# Nanobody vs. an AIG2-like protein from Rhodobacterales: going through the substitutions

The target is the gamma-glutamylcyclotransferase AIG2-like domain-containing protein from Rhodobacterales.

Target sequence: MTNFFGYGSLVNLKTHKYLNPHPTEIEGWKREWVSSSIHNIAFLSVIPCNFTILQGMRASTKNIGWHALDSRETGYKRHDLPQYGMQMYIGDPAYIDKNIKKPILLSYLDCVIQGFYQHFGREGVAAFFQTTNNWDHPILDDRNSPQYPRSTILSENELNLVNKHLENL

Starting nanobody: QVQLVESGGGLVQPGGSLRLSCVASGFTISRFFMNWFRQAPGKEREFVAGVNPDGSYQYYADSVKGRFTVSRDDAKNTVYLQMNSLKPEDTGVYYCKRGVYGSSGELWGQGTQVTVSS

This is the structural model for those sequences.
């Protein structure tokens, strides 16, 4: 099995060069923000949620391999999606702190939303917000000095889109 | 009524070409990722090609890259699949699919048969 499903930053094709990417969906899962137990940040994971459709990006590890992707996804475990022929990364409970709401880096959220905007348009960005739980984490605006290692440069339109959705939270 | 209707399928010899059309009604395609899938007898549906809402990205399965071209014409509410250099393994029913929007479920067309045979 060489295919993965990305539901966060892996949707942004500026962050990797895995083979044959294309947009897809899986049923029965919803995104959620969770706090890292080893870093002072929140990150995206998924939780089972009946009848929810989750948009994301399918790609193949055949060109680069799983080892590099596992290294990028430190703090996650691979989870089989056998009905889709894919694997996805779910936050490892050993690396999740359930007692504190650590901040979401705005540079991380920008990267994720840019990916959804590019591949799913404005409606995909709206769906990202609608299919993501736990928005009660503080948001750290690090745009002037991005702390997310795979941060990207957003256009004015992309920044305005992210800001608009944050205002509606 | 919201629907997708495919047309343009048929019988063609190996090496031939076909152009499939998918006309949407009851909604406008301009907001949606639009897809083509196909299903050969006894096999699961497989992704063939797709185009994002503003048309800036096209996606292809490995098996069709360089031979097929997906496009959209939002003014005509239509998605196209130009299939060139057709092979017997391209035989199947070709389906148009609208990507998910909000809480709306997926939407599939009825399919159009493509048969590549000498």
């Amino acid at each position: 099995m060489t295919n993965f499903f990305g539901y966060g930053s892996l949707v942004n094709l500026k962050t990797h060069k895995y083979l044959n990417p294309h947009p897809t969906e899986i049923e029965g899962w919803k995104r959620e923000w969770v706090s890292s137990s080893i870093h002072n940040i929140a990150f995206l994971s998924v939780i089972p949620c009946n009848f929810t459709i989750l948009q994301g990006m399918r790609a193949s590890t055949k060109n680069i391999g799983w080892h590099a992707l596992d290294s990028r996804e430190t703090g996650y475990k691979r989870h089989d999606l056998p009905q889709y022929g894919m694997q996805m990364y779910i936050g490892d409970p050993a690396y999740i702190d359930k007692n504190i709401k650590k901040p979401i880096l705005l540079s991380y959220l920008d990267c994720v939303i840019q990916g959804f905007y590019q591949h799913f348009g404005r409606e995909g960005v709206a769906a990202f917000f609608q299919t993501t739980n736990n928005w009660d984490h503080p948001i750290l605006d690090d745009r002037n000095s991005p702390q997310y290692p795979r941060s990207t440069i957003l256009s004015e339109n992309e920044l305005n889109l992210v800001n608009k959705h944050l205002e509606n939270l | 009524q919201v629907q997708l209707v495919e047309s343009g399928g048929g019988l063609v010899q190996p090496g031939g070409s076909l152009r499939l059309s998918c006309v949407a009604s009851g909604f406008t395609i301009s907001r949606f990722f639009m897809n083509w899938f196909r299903q050969a007898p006894g096999k699961e549906r497989e992704f063939v090609a797709g185009v994002n809402p503003d048309g800036s990205y096209q996606y292809y399965a490995d098996s069709v890259k360089g031979r097929f071209t997906v496009s959209r014409d939002d003014a005509k509410n239509t998605v196209y699949l130009q299939m060139n250099s057709l092979k017997p393994e391209d035989t199947g029913v070709y389906y148009c699919k609208r990507g998910v929007y909000g809480s709306s479920g997926e939407l599939w067309g009825q399919g159009t048969q493509v048969t590549v045979s000498s």

All structures and binding changes below are computed by a model; none has been measured.

## Step 1: F33→M/Y59→Q/S103→G

The F33→M/Y59→Q/S103→G variant will presumably show weaker predicted binding than the template, which here is the starting nanobody. Numbers simply count along each chain as shown. F33 is in CDR1, Y59 in CDR2 and S103 in CDR3. Two aromatic rings go, replaced by a flexible thioether and a polar amide, and the CDR3 serine loses its side chain. The model can't place either version on the target reliably, so no contact explains the drop. The template is unchanged.

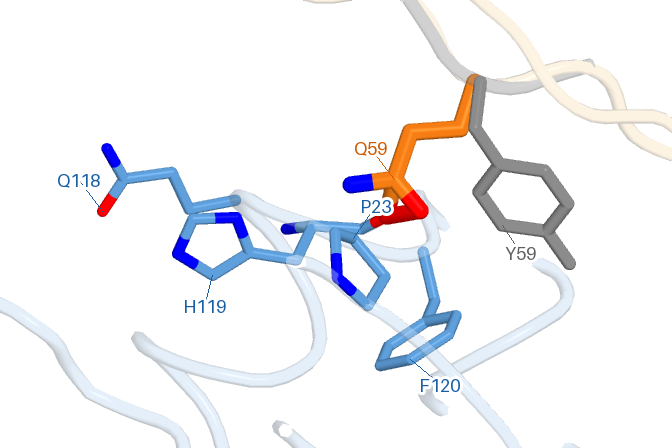
Close-up of Y59→Q, old side chain gray, new one orange and target residues P23, Q118, H119 and F120 blue, with the old binder laid onto the new pose. In every panel, a dashed line is a polar contact in that particular model; a bond that most other predictions lack is treated as absent in the text.

## Step 2: K97→W/V100→F

Judged against the template, the K97→W/V100→F variant's hold on the target is predicted to be looser. Both positions are in CDR3. W97 swaps a positive charge for a bulky aromatic, and F100 is a larger hydrophobe than the valine it replaces. Neither version docks dependably, so the contacts can't say which change hurts, or why. The starting sequence remains the template.

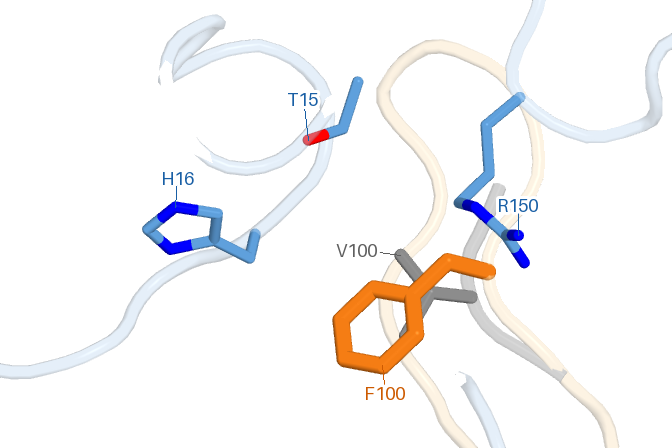
Close-up of V100→F near target residues T15, H16 and R150, with the old binder laid onto the new pose.

## Step 3: F33→K/P53→Q

Binding to the target is what is examined for the F33→K/P53→Q variant, and the predicted result is a loss relative to the template. K33 puts a charge in CDR1 where there was an aromatic ring; Q53 puts a flexible polar chain in CDR2 where there was a rigid proline. Both changes trade hydrophobic surface for polarity, but without a trustworthy pose before or after, blaming that would be guesswork. Neither substitution is kept.

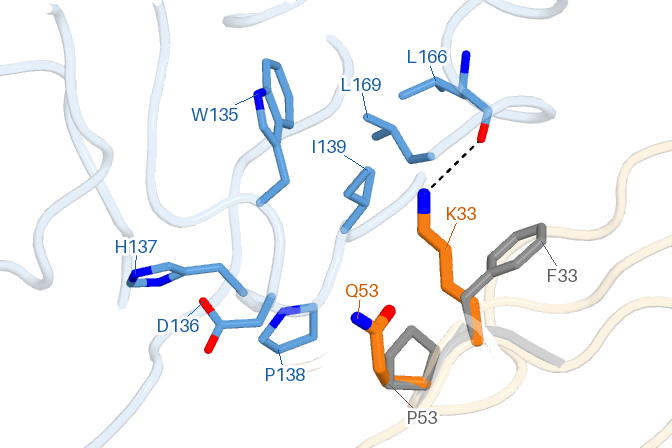
Close-up of F33→K/P53→Q with target residues W135, D136, H137, P138, I139, L166 and L169 drawn, the old binder laid onto the new pose.

## Step 4: Y57→V/Y101→R

For binding to the target, Y57→V/Y101→R is predicted to be detrimental. V57 removes an aromatic ring and its hydroxyl from CDR2, while R101 replaces a CDR3 tyrosine with a long, positively charged chain. The binder's position is still unsettled in both versions, so the loss can't be assigned to either residue. The template stays as it was.

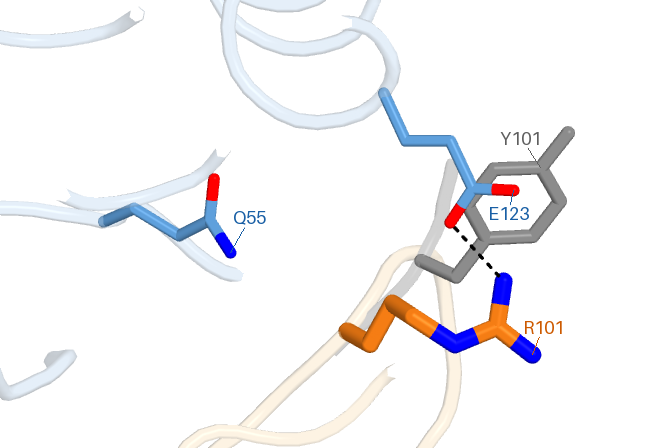
Close-up of Y101→R with target residues Q55 and E123 drawn.

## Step 5: Y57→K/Y59→R

The Y57→K/Y59→R variant will presumably show weaker predicted binding than the template. Two CDR2 tyrosines, which can both stack and hydrogen-bond, become two positively charged chains. The model offers no firm contacts for the old pair or the new one, so the cause stays open. Both tyrosines remain in the template.

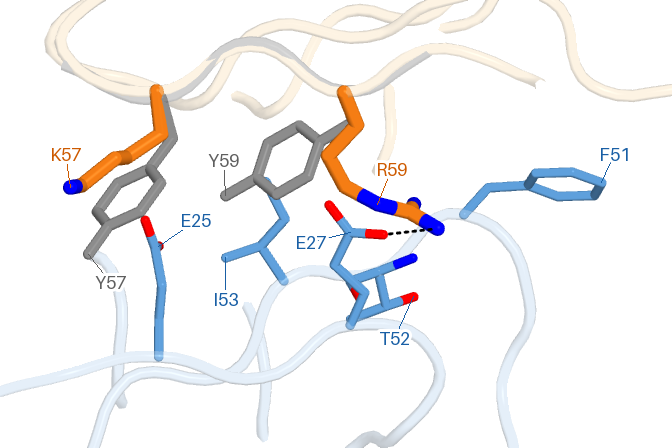
Close-up of Y57→K/Y59→R with target residues E25, E27, F51, T52 and I53 drawn, the old binder laid onto the new pose.

## Step 6: G99→I/V100→K

Judged against the template, the G99→I/V100→K variant's hold on the target is predicted to be looser. In CDR3, I99 adds a branched side chain where glycine had none, which generally restricts the backbone, and K100 turns a small hydrophobe into a charged chain. With no reliable placement of either version, the two effects can't be separated. Neither is carried forward.

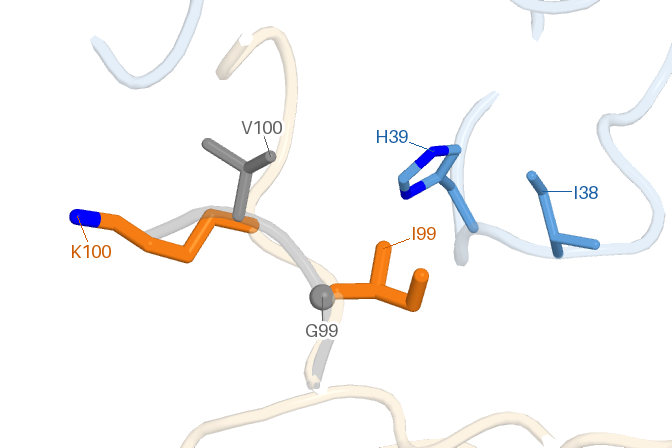
Close-up of G99→I/V100→K with target residues I38 and H39 drawn, the old binder laid onto the new pose.

## Step 7: P53→G/S104→Q

Binding to the target is what is examined for the P53→G/S104→Q variant, and the predicted result is parity with the template. G53 strips CDR2 of proline's ring and rigidity; Q104 lengthens a polar CDR3 side chain. Since neither version has a dependable pose, this could mean that both changes are tolerated or that they offset each other. The template keeps P53 and S104.

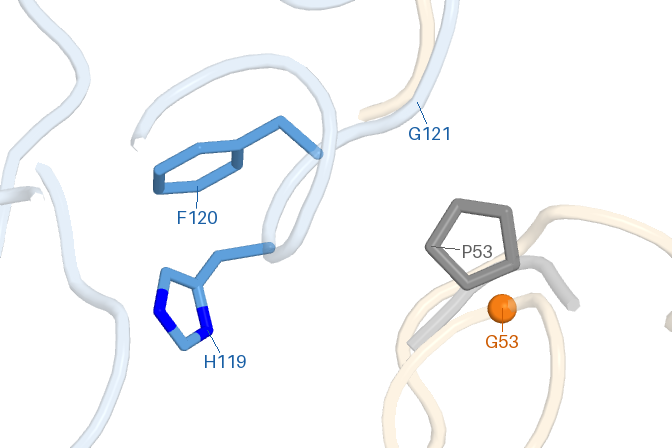
Close-up of P53→G with target residues H119, F120 and G121 drawn.

## Step 8: R31→Y/Y59→Q/G105→W

For binding to the target, R31→Y/Y59→Q/G105→W is predicted to be detrimental. Y31 removes a positive charge from CDR1, Q59 removes an aromatic ring from CDR2, and W105 puts the largest side chain in place of the smallest in CDR3. Q59 also appears in the weaker variant of step 1, but it has company both times, and again no credible contacts exist to examine. The template is still the starting sequence.

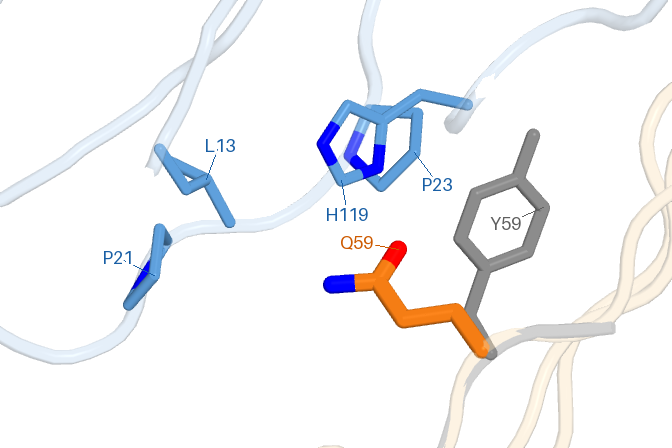
Close-up of Y59→Q with target residues L13, P21, P23 and H119 drawn, the old binder laid onto the new pose.

## Step 9: V100→P/Y101→D

The V100→P/Y101→D variant will presumably show far stronger predicted binding than the template. The model now commits to a pose. In CDR3, P100 sits against target P23, T24, E25 and F120, and the backbone of D101 hydrogen-bonds to target E25. The D101 side chain is a less obvious asset, because its negative charge lies near E25's. Proline's compact, rigid, nonpolar ring probably suits this surface, though the pair isn't tested separately. P100 and D101 both enter the template.

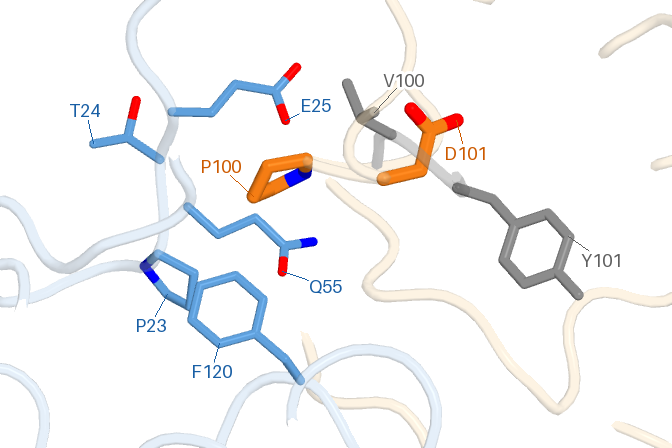
Close-up of V100→P/Y101→D with target residues P23, T24, E25, Q55 and F120 drawn, the old binder laid onto the new pose.

## Step 10: S56→A/Y59→H

Judged against the template, the S56→A/Y59→H variant's hold on the target is predicted to be far looser. In the template's CDR2, S56 hydrogen-bonds to target Q118, while Y59 covers target H22, P23 and H119 and also hydrogen-bonds to H119. In the variant the defined pose disappears. Alanine has no hydroxyl to replace serine's, and histidine is smaller than tyrosine, so a loss of both polar and packing contacts is a plausible cause. S56 and Y59 stay.

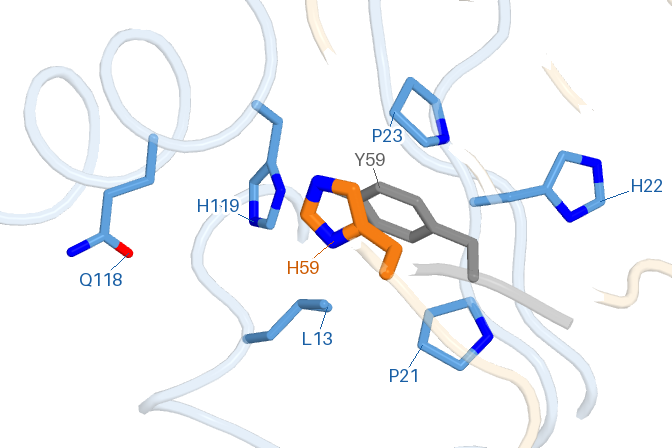
Close-up of Y59→H with target residues L13, P21, H22, P23, Q118 and H119 drawn.

## Step 11: P100→H/S103→I

Binding to the target is what is examined for the P100→H/S103→I variant, and the predicted result is a large loss relative to the template. P100 gives up its packing on target P23, T24, E25 and F120, and S103 had only a faint contact with E25 and I53. No dependable pose survives. Replacing proline with a more polar ring likely costs the most, given how little S103 was touching, but the two changes aren't separated. P100 and S103 are retained.

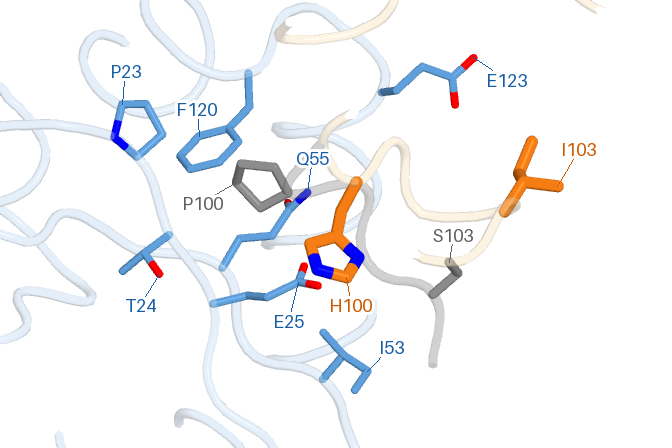
Close-up of P100→H/S103→I with target residues P23, T24, E25, I53, Q55, F120 and E123 drawn, the variant laid onto the earlier design's pose.

## Step 12: F32→Y/E106→G

For binding to the target, F32→Y/E106→G is predicted to be beneficial. Oddly, neither the CDR1 nor the CDR3 position has a lasting target contact before or after. The differences show up elsewhere in CDR3: K97 forms a salt bridge with target E25, and P100 leaves P23, T24 and F120, keeps E25, and picks up I53 along with a backbone hydrogen bond to Q55. How the two substitutions bring this about isn't clear from the contacts. Y32 and G106 join the template.

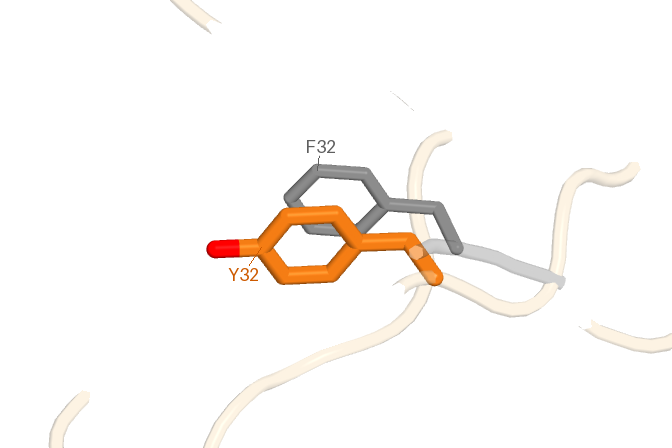
Close-up of F32→Y, where no target residue is close enough to be drawn.

## Step 13: F33→L/Y57→H/S104→T

The F33→L/Y57→H/S104→T variant will presumably show stronger predicted binding than the template. In CDR1, L33 keeps the contact with target P23 and adds F120. In CDR2, H57 still lies against target Q118 and H119, and gains a hydrogen bond to Q118. In CDR3, T104 grazes I53 much as S104 did, while P100 now also packs on Q55. The extra contacts at 33 and 57 are reasonable candidates for the gain, but it belongs to the trio. All three are carried forward.

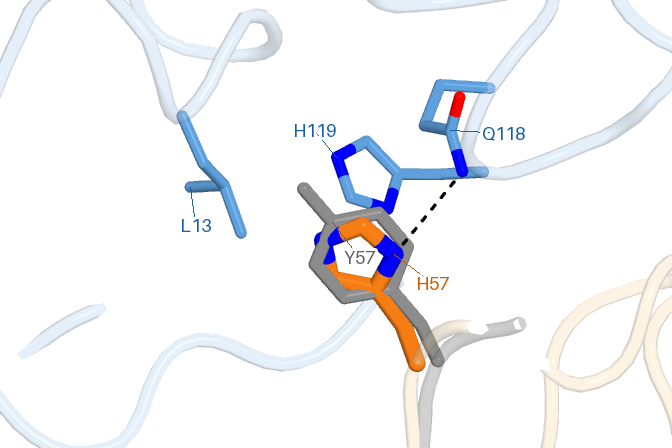
Close-up of Y57→H with target residues L13, Q118 and H119 drawn.

## Step 14: L33→T/T104→I/G105→I

Judged against the template, the L33→T/T104→I/G105→I variant's hold on the target is predicted to be far looser. T33 makes a hydrogen bond to the backbone of target H119 but drops L33's packing on P23 and F120. I104 has only slight contact with E27 and I53, and I105 loses G105's light touch on I53. Elsewhere, P100 regains T24 and N52 in CDR2 comes off H119. One new hydrogen bond probably doesn't repay the lost hydrophobic contact, though the isoleucines may contribute too. The template is unchanged.

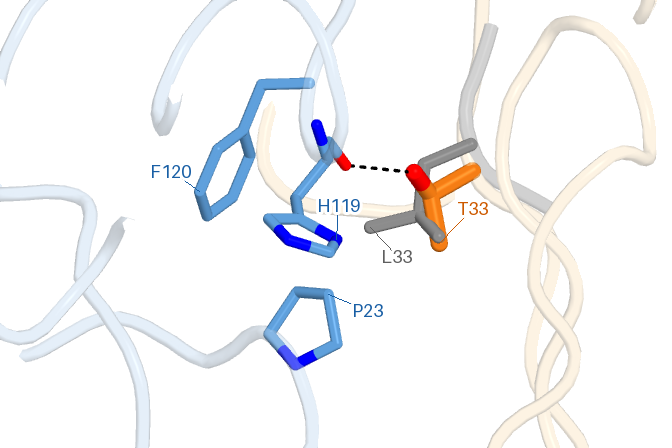
Close-up of L33→T with target residues P23, H119 and F120 drawn.

## Step 15: P53→S/H57→Y

Binding to the target is what is examined for the P53→S/H57→Y variant, and the predicted result is a large loss relative to the template. Both positions are in CDR2. P53 packs on target F120, whereas S53 only skims G121. Y57 reaches L13 as well as Q118 and H119, but gives up H57's hydrogen bond to Q118. N52 also loses H119. Small, polar serine is likely a poor partner for F120, but the shares of the two changes can't be told apart. P53 and H57 stay.

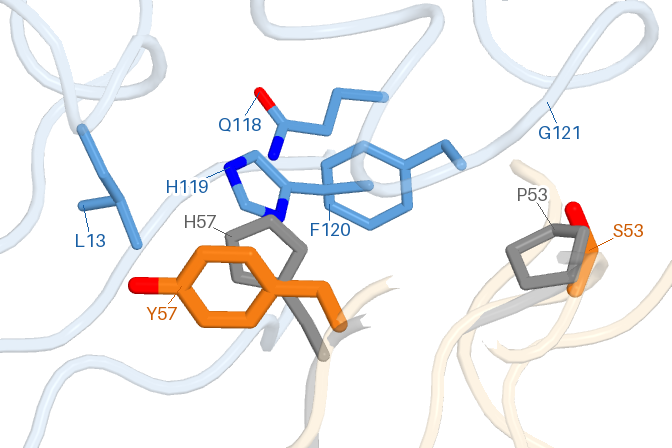
Close-up of P53→S/H57→Y with target residues L13, Q118, H119, F120 and G121 drawn.

## The final design

The best design is the template from step 13, predicted to bind far better than the starting nanobody. It carries F32→Y/F33→L/Y57→H/V100→P/Y101→D/S104→T/E106→G, and the model has moderate confidence in its interface.

Final nanobody: QVQLVESGGGLVQPGGSLRLSCVASGFTISRYLMNWFRQAPGKEREFVAGVNPDGSHQYYADSVKGRFTVSRDDAKNTVYLQMNSLKPEDTGVYYCKRGPDGSTGGLWGQGTQVTVSS

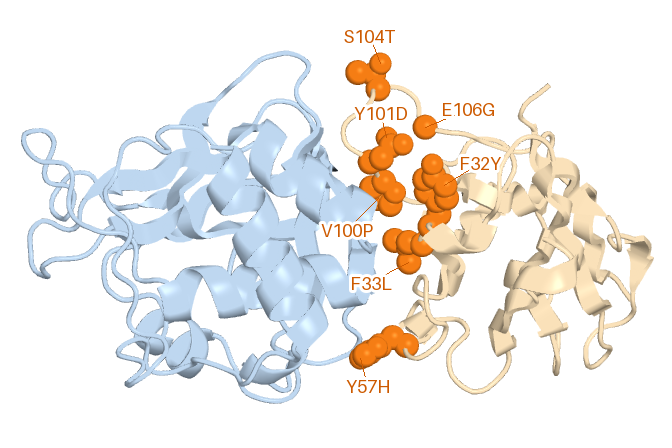
The whole final complex, target pale blue and binder pale orange, with the side chains that differ from the start shown as orange spheres.

## What this target wants from a binder

The modelled site combines a greasy patch (target P23 and F120) with polar and charged neighbors (Q118, H119, E123, E25 and Q55).

CDR2 covers much of it. The predictions favor tyrosine at 59, which packs and hydrogen-bonds; Q, R and H all appear only in weaker variants, always with other changes. S56, H57 and N52 each hydrogen-bond around Q118, so small or medium polar side chains look right there. P53 suits F120, with some doubt: glycine came out level, but before there was a reliable pose.

In CDR1, a hydrophobic side chain at 33 fits P23 and F120. Leucine is in the best design, while K and T sit in weaker ones; so does M, so hydrophobicity alone may not be enough. R31 pairs with target E123, a good reason to keep its positive charge.

In CDR3, proline at 100 is the best supported choice, since F, K and H all occur in weaker combinations. K97 offers a positive charge to target E25. D101 arrived with P100, so its own value is unknown, and its charge sits awkwardly near E25.

What to avoid, as far as these predictions go, is trading the packing at 33, 59 or 100 for polarity, or putting bulk at 99 or 105, where every larger residue tried belongs to a weaker variant.